Designing a nanobody against a protein adenylyltransferase

A surface that mixes charged and oily groups poses a chemical problem: a binder has to cover the nonpolar parts without stranding charges away from water. The site considered here, on a protein adenylyltransferase, was such a mixture, with acidic, aromatic and aliphatic side chains spread across helices and loops.

The target sequence, possibly a single domain of the protein, was: MTLNDATNRAAGDYAAGGSDVRQLIEVADRDPHDAASGVFARTVLLAERGWAPTGDLSELQAIHRALFDGVYGDAGLLRTKDVKDHSTQRDAASDSGDESGRDEDPEAFFPAGLIDTGAMNISTELSEKRNLRNLDRDDFTRGLAKIYDELGYLHPFKGGNAMVLRIFASRLAHDAGWDLDWGLVSRQDYKQAKRLAYTGDISGFEKLFAAIQRPANPTRVFLIAGWDQGPAH

The starting binder was a 117-residue nanobody: QLQLVESGGGLVQAGGSLRLSCTASGSTSYMGWFRQGPGKEREFVAVIFIKRGRTYYVDSVKGRFTISRDNAKNTLYLQMNSLKSEDTAVYYCAAAGVGSVEDFDYWGKGTRVTVSS

Folding the sequences together gives this model.
């Protein structure tokens, strides 16, 4: 995410304690063509205020609304049209000259008309697994990989799905005793994990989460404070 | 043009089982079952995503119905166990073709299931 210069300075002032998040949002919103800066500022606000950790579609919608309200007109709204997942296609520049394995017809995301049903199936599965709590490391990694893949395929919004999903996954992990270091994830490893998952093989996501997951630090300031500080529900 | 042909409907006693079949004439991204009971709107029952092998169900049939596919026969199945009178409906096979821009584009003619008490 690349911030404009004014937003970058305002983020520095915020981090140093010289301003509050409202000032950061005001600066970021000065250029309505720079959605990345507006979203960044709202991510900081979401971290301060938190949200209700309901473990279902309403949590995803609340996160999406918080990130995109005032930036895009569809904040919190489910998509109504089917879309294709182009993230699994090989880029000509990043792939070798090997054309034999290229997928010429990208996979569709979950059918838009069934998003509510798909989300309910996934949230029921998560609830039956007790929100992945009280699991050893390997069982948690496997459970997270499965839920993450299912929610990624669900793809409930027109845009911003990956960001919403990472925030949700980080909250789920933290409540289960784990933190996730997304900075360790490469774009190529992520794309490969998705390609494998489209064939029913989640081992790519299992490897990804095993590499970035660590025990939650009980003394650190919780950047996902909404898990216990959001709305009382 | 994708064609879907259902079979396997019939009369069965409550608590009994029945297996529906649907043969597709071509490739599909996902296939599923819908049903329409007397005086009710058509409702989703189950879907299987062909490449991923993943399945999803409406809550009222979860644990009782199993959707599956025989790749060699290009045939979709719905195994219905512990049937109840409220499962009485015409069951429709539906599919999305490869490259489709609509949810379920192709529909069978339906097969009637009657569950007697």
């Amino acid at each position: 995410m690349t911030l404009n210069d004014a937003t970058n300075r305002a983020a520095g002032d915020y981090a140093a304690g010289g301003s509050d998040v409202r000032q950061l949002i005001e600066v970021a919103d000065r250029d309505p063509h720079d959605a990345a800066s507006g979203v960044f500022a709202r991510t900081v606000l979401l971290a301060e205020r938190g949200w209700a950790p309901t473990g279902d579609l309403s949590e995803l919608q609340a996160i999406h609304r918080a990130l995109f309200d005032g930036v895009y007109g569809d904040a919190g709204l489910l998509r109504t049209k089917d879309v294709k997942d182009h993230s699994t296609q090989r880029d000509a520049a990043s792939d070798s000259g090997d054309e034999s394995g290229r997928d010429e017809d990208p996979e569709a995301f979950f059918p838009a008309g069934l998003i509510d049903t798909g989300a309910m199936n996934i949230s029921t599965e998560l609830s039956e697994k007790r929100n992945l709590r009280n699991l050893d490391r390997d069982d948690f990694t496997r459970g997270l990989a499965k839920i993450y893949d299912e929610l990624g395929y669900l793809h409930p919004f027109k845009g911003g799905n990956a960001m919403v999903l990472r925030i949700f996954a980080s909250r789920l992990a933290h409540d289960a005793g784990w933190d996730l270091d997304w900075g360790l994830v490469s774009r190529q490893d992520y794309k490969q994990a998705k390609r494998l998952a489209y064939t029913g093989d989640i081992s790519g996501f299992e490897k990804l989460f095993a590499a970035i997951q660590r025990p939650a630090n009980p003394t650190r300031v919780f950047l996902i404070a909404g898990w216990d500080q959001g709305p009382a529900h | 043009q994708l064609q879907l042909v259902e079979s396997g409907g019939g009369l069965v006693q409550a608590g009994g089982s029945l297996r529906l079949s649907c043969t597709a004439s071509g490739s599909t991204s996902y296939m599923g079952w819908f049903r329409q009971g007397p005086g009710k709107e058509r409702e989703f029952v189950a879907v299987i995503f062909i490449k991923r092998g993943r399945t999803y169900y409406v809550d009222s049939v979860k644990g009782r119905f199993t959707i599956s596919r025989d790749n060699a026969k290009n045939t979709l199945y719905l195994q219905m166990n512990s049937l109840k009178s409220e499962d009485t409906a015409v069951y429709y096979c539906a599919a999305a073709g490869v490259g489709s821009v609509e949810d379920f584009d192709y529909w069978g003619k339906g097969t009637r299931v009657t569950v007697s008490s």

Residues are numbered sequentially along each chain rather than by an antibody scheme, and CDR1, CDR2 and CDR3 are the nanobody's variable loops. Every complex described here was modeled, and every outcome was predicted from those models rather than measured. Each design made one swap, chosen by a script, in the best binder so far, called the incumbent.

1. R52I, in the binder's CDR2, ranked far lower than the starting design. The arginine had formed a salt bridge with target D149 while lying against target Y153 and Y198. With isoleucine, the model could not place the nanobody reliably. A short, branched hydrocarbon has neither arginine's reach nor its charge, and either loss could have mattered. The starting design remained the incumbent.

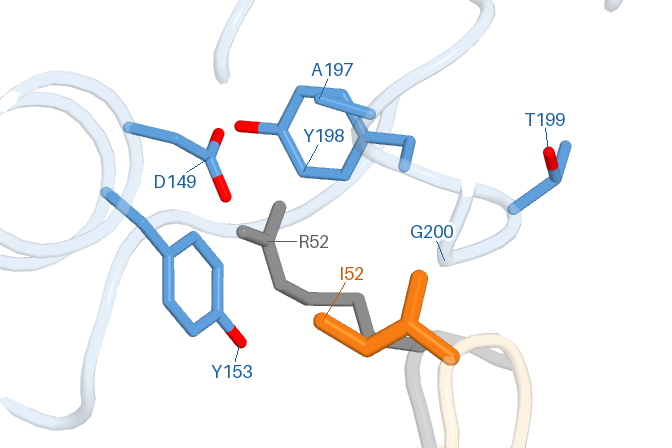
R52I laid onto the earlier design's pose, with the old side chain in gray, the new one in orange and target residues, including D149, Y153 and Y198, in blue. The close-ups each come from a single predicted structure, whose polar contacts are dashed; some don't hold up in repeat predictions, and the text doesn't count them.

2. With Y56L, just past CDR2, predicted binding was essentially unchanged. The tyrosine had touched target F110, G118 and N121, and leucine still reached F110 and N121. A smaller nonpolar side chain apparently covered enough of this patch, but it offered no advantage, so Y56 stayed.

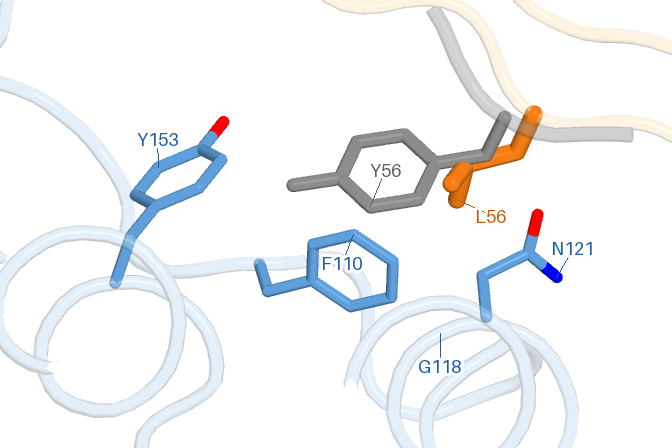
Y56L beside target F110, G118, N121 and Y153.

3. R52K sharply reduced predicted binding. Although lysine preserved the positive charge, no dependable pose emerged to show whether it could meet target D149, Y153 and Y198. Arginine ends in a flat guanidinium group that can donate several hydrogen bonds and lie against aromatic rings, and lysine's compact amine may have been a poor substitute. The swap was dropped.

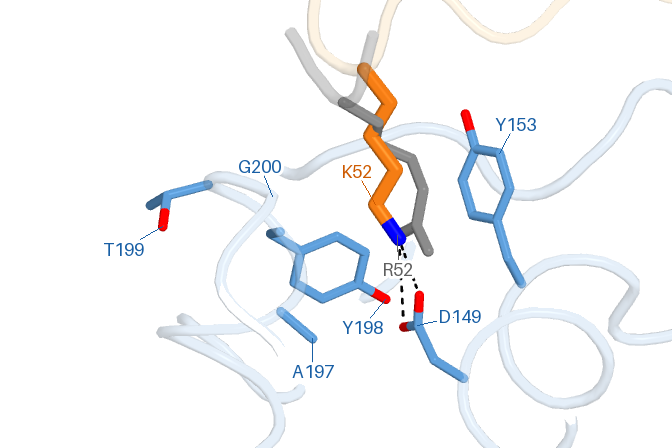
R52K with target D149, Y153 and Y198.

4. R54S, also in CDR2, was expected to enhance affinity. The arginine had made a salt bridge with target E150, whereas serine had no lasting contact with the target, so the contacts did not explain the gain. In general, an exposed salt bridge can be worth little once the costs of shedding water and immobilizing a long side chain are paid. This design became the incumbent.

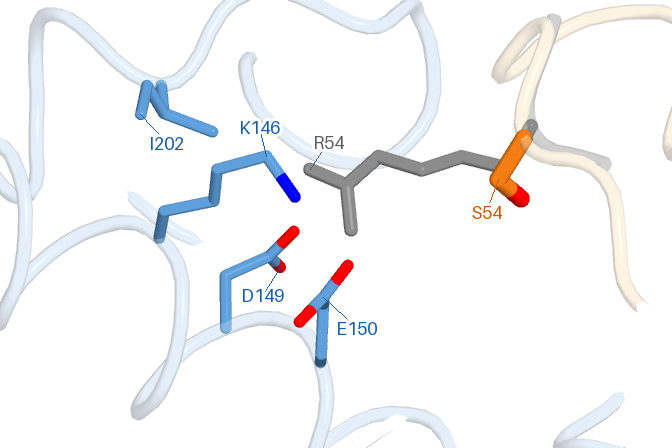
R54S near target K146, D149, E150 and I202.

5. D103W, in CDR3, ranked about level with the incumbent. The aspartate had hydrogen-bonded to the backbone of target G113, but sat near the like charge of target D82. Tryptophan kept the binder's backbone hydrogen bond to D82 and rested against target G113 and L114. Added packing and relief from repulsion may have roughly offset the lost bond to G113. The swap was not kept.

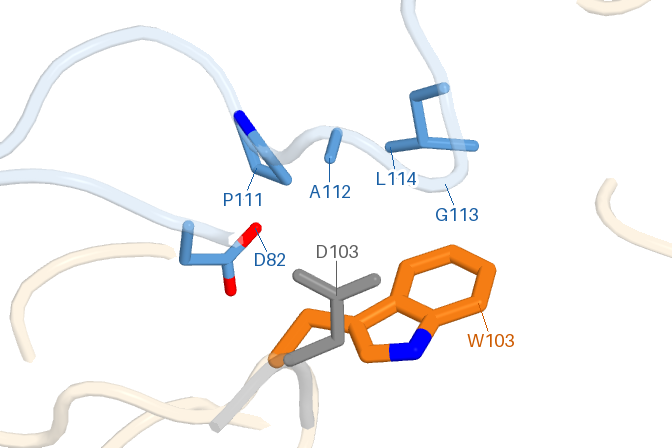
D103W alongside target D82 and the loop from P111 to L114.

6. D103E improved predicted binding. Longer than aspartate by one methylene, glutamate hydrogen-bonded to the backbone of target A112 as well as G113, and pressed against target D82 and P111. Its charge remained near D82, the backbone bond to that residue disappeared, and binder K51 lost touch with target E107. A better fit to the target loop seems to have outweighed those costs, and E103 joined S54 in the incumbent.

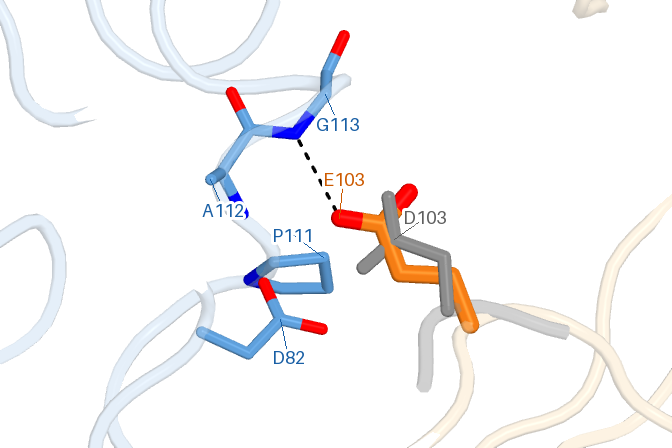
D103E with target D82, P111, A112 and G113.

7. F104Y, at the next CDR3 position, was expected to reduce affinity greatly. Both rings lay against target L114, and binder K51 regained its contact with target E107, so the contacts offered no clear cause. One possibility is that the added hydroxyl was partly buried without a hydrogen-bonding partner. The incumbent kept F104.

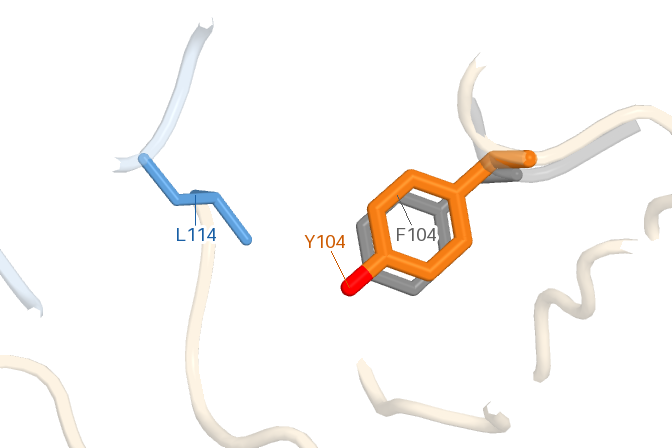
F104Y next to target L114.

8. A96R, near the start of CDR3, ranked higher. Alanine had made no consistent contact, while arginine reached target D82 and formed a salt bridge, despite the nearby positive charge of target K84. Binder E103 also gained packing against target A112, and binder F104 against target P111, although binder D59 lost contact with target M120. The new charge plausibly made it easier for the acidic E103 to sit beside D82. R96 was carried forward with S54 and E103.

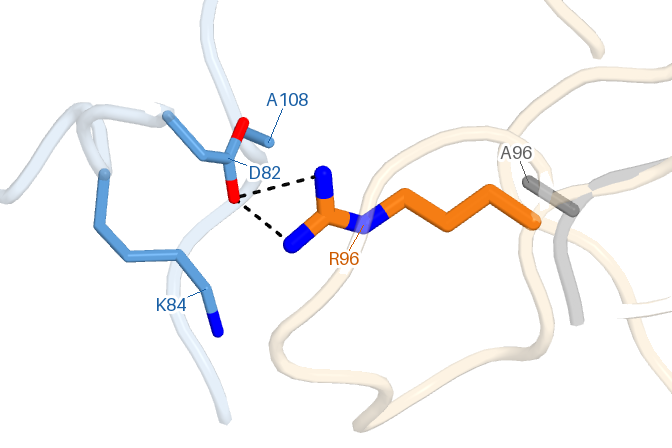
A96R among target D82, K84 and A108.

9. After F104I, predicted binding was much reduced. Phenylalanine had covered target P111 and L114, but isoleucine held no stable contact. Among other shifts, binder K51 stopped packing against target Y198, and binder Y56 against target I122. The shorter, branched side chain probably could not fill the ring's space. Taken with F104Y, this suggested a need for both reach and a nonpolar tip, and F104 stayed.

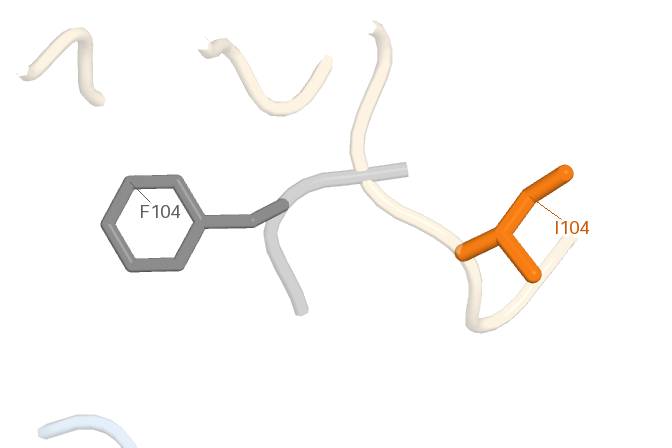
F104I with the old binder laid onto the new pose and no target residue close enough to draw.

10. R52Y ranked far below the incumbent. By this stage the arginine was hydrogen-bonding to the backbone of target A197, in addition to pairing with target D149 and lying against Y153 and Y198. The tyrosine variant had no trustworthy pose. An aromatic ring might seem a natural neighbor for the target's tyrosines, but it could not supply the salt bridge, a likely part of the loss. R52 was retained.

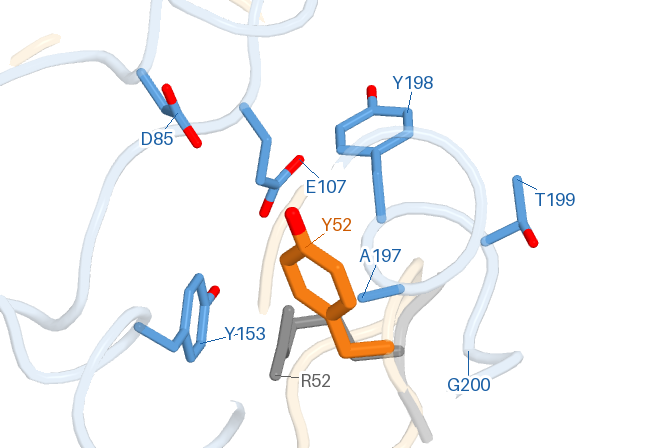
R52Y with target residues including E107, Y153, A197 and Y198.

11. K51I, in CDR2, was expected to reduce affinity. Lysine had both touched target Y198 and hydrogen-bonded to it, and isoleucine kept only the packing. Binder R52 also lost its bond to the backbone of target A197, and binder E103 its packing against target D82. The lysine's polar tip may have helped hold this part of CDR2 in position. The incumbent stood.

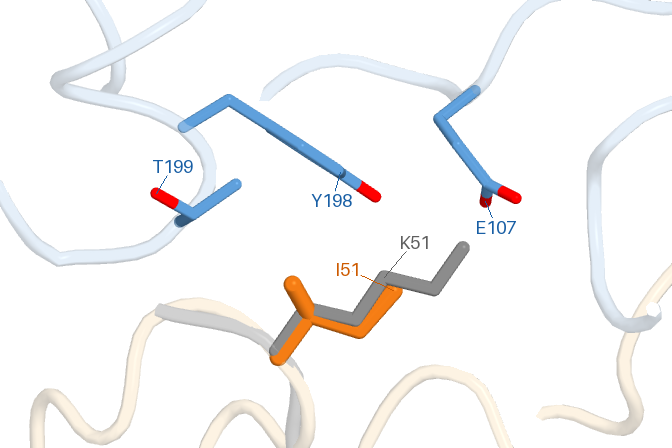
K51I near target E107, Y198 and T199.

12. With F49L, also in CDR2, predicted binding fell steeply. Phenylalanine had spanned F110 and P111 on a target loop and Y153 on a target helix, whereas leucine reached only Y153. Being hydrophobic was evidently not enough, and the ring's breadth was probably what let one residue engage both parts of the site. F49 was kept.

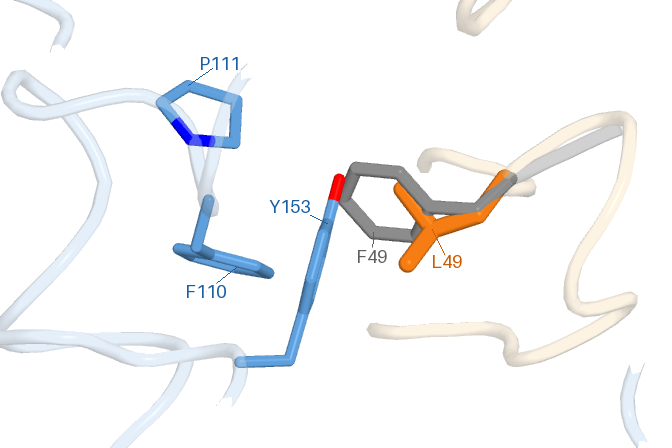
F49L beside target F110, P111 and Y153.

13. R52K, now made in the incumbent carrying S54, R96 and E103, ranked lower. This time lysine reproduced arginine's contacts with target D149, Y153, Y198 and the A197 backbone. Elsewhere, binder K51 shifted its packing from target Y198 to E107, binder F104 lost target P111, and binder E103 gained a backbone bond to target D82. The intervening swaps may have cushioned the drop relative to design 3, but the same partners need not mean equally good geometry. Arginine stayed.

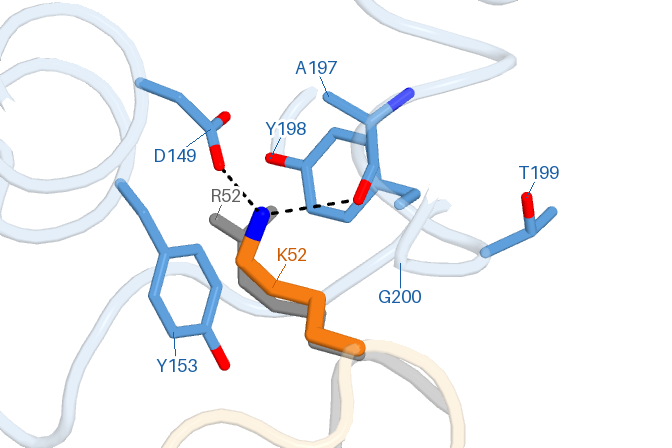
R52K among target D149, Y153, A197 and Y198.

14. E103V caused a large reduction in predicted binding. Valine still touched target D82 and P111, but its side chain could not accept hydrogen bonds from the backbone of target A112 and G113. The salt bridge from binder R96 to D82 also vanished, as did some packing by binder Y56 and F104. Since tryptophan had been tolerated here in an earlier incumbent, lost charge was probably not the whole story: valine offered neither hydrogen bonds nor a broad surface in exchange. It was discarded.

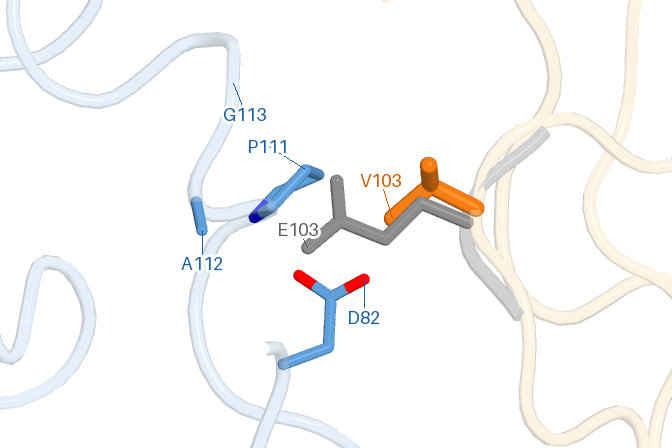
E103V with target D82, P111, A112 and G113.

15. S100Y, in the middle of CDR3, ranked much lower. Serine had only grazed target K84, and tyrosine settled against it. Meanwhile, binder Y56 lost contact with target I122, and binder F104 with target P111. The bulky ring may have gained its local contact by nudging the rest of the interface out of place. S100 remained.

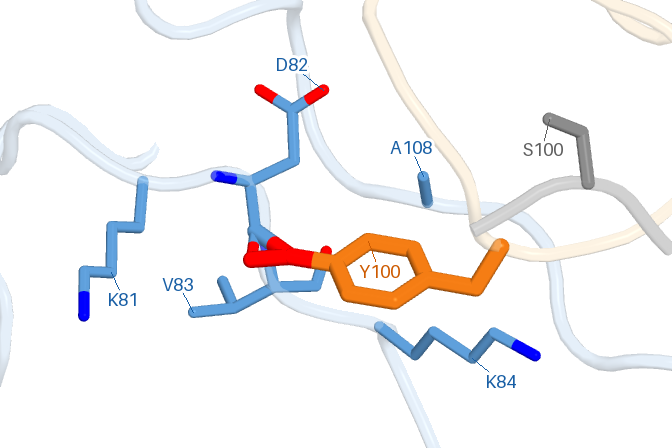
S100Y near target K81, D82, V83, K84 and A108.

16. S29K, in CDR1, left predicted binding about where it was. Serine had scarcely reached target E107, while lysine formed salt bridges with target D105 and E107 and hydrogen-bonded to the D105 backbone. Binder R96 and G99 also picked up contacts, with target A108 and D105 respectively. Ordering a flexible lysine against a loop may have cost as much as these interactions returned. The incumbent was not replaced.

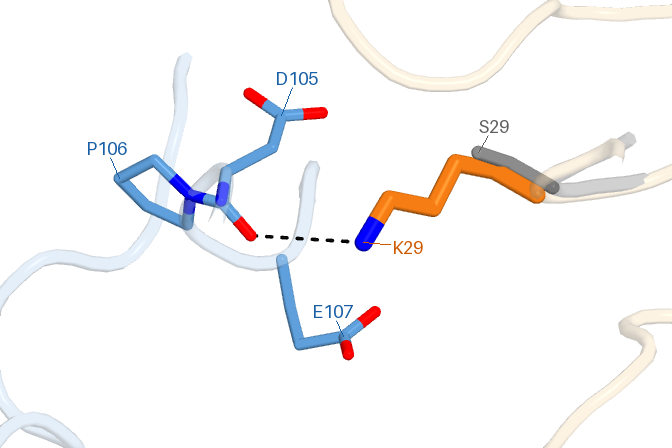
S29K beside target D105, P106 and E107.

17. R52W was expected to reduce affinity severely. The model found no convincing arrangement to replace the one in which arginine met target D149, Y153, A197 and Y198. Tryptophan is large and flat, but it is also neutral and rigid, and it probably suited this position no better than tyrosine had. The swap was rejected.

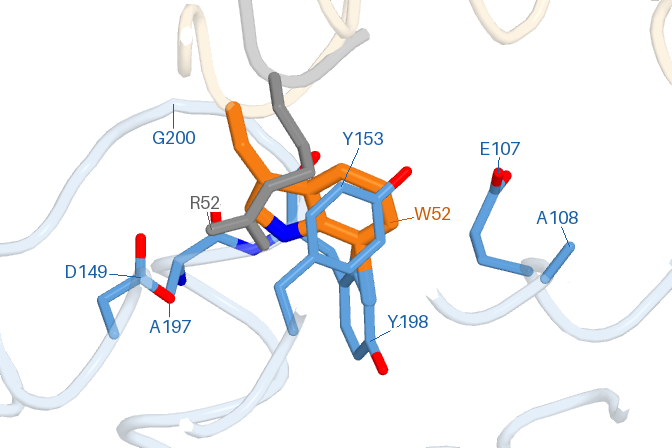
R52W with target residues including D149, Y153, A197 and Y198.

The best design overall was design 8, which combined R54S, A96R and D103E. It ranked far higher than the starting nanobody, and its interface was modeled with confidence.

Its sequence was: QLQLVESGGGLVQAGGSLRLSCTASGSTSYMGWFRQGPGKEREFVAVIFIKRGSTYYVDSVKGRFTISRDNAKNTLYLQMNSLKSEDTAVYYCAARGVGSVEEFDYWGKGTRVTVSS

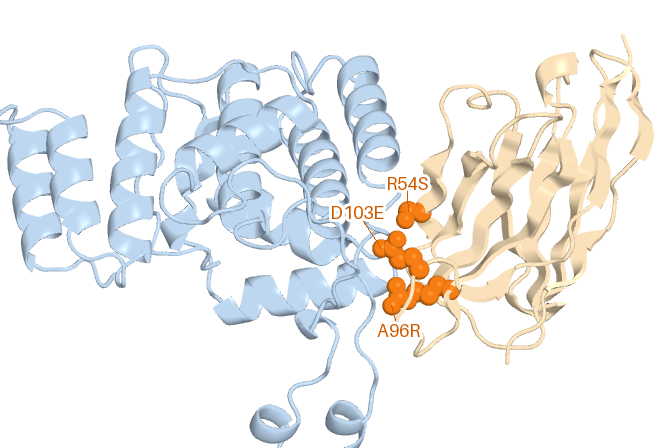
The whole final complex, with the target in pale blue, the binder in pale orange and the side chains that differ from the start as orange spheres.

On the helical part of the site, the predictions favored arginine at binder position 52, where it could pair with target D149, lie against Y153 and Y198, and bond to the A197 backbone. Every replacement tried ranked lower, even lysine. Beside it, they favored lysine at 51, able to hydrogen-bond to target Y198, and phenylalanine at 49, broad enough to link target Y153 with F110 and P111.

Along the target's loops, the predictions favored glutamate at binder position 103 to reach the backbone of target A112 and G113, arginine at 96 to pair with target D82, and phenylalanine at 104 to cover target P111 and L114. Elsewhere, binder position 56 accepted leucine as readily as tyrosine, and position 54 did better with a small serine than with arginine. Binder Y30, F44 and Y57 also contacted the target but were never varied.

The changes to avoid, according to these models, were aliphatic replacements for the binder's rings at 49 and 104, an added hydroxyl at 104, a bulky ring at 100, and branched hydrocarbons at 51, 52 or 103. Salt bridges alone were a poor guide: predicted binding improved when one was added at 96, improved when one was removed at 54, and held level with new ones at 29. The predictions appeared to reward a charge most when it came with close packing and hydrogen bonds nearby.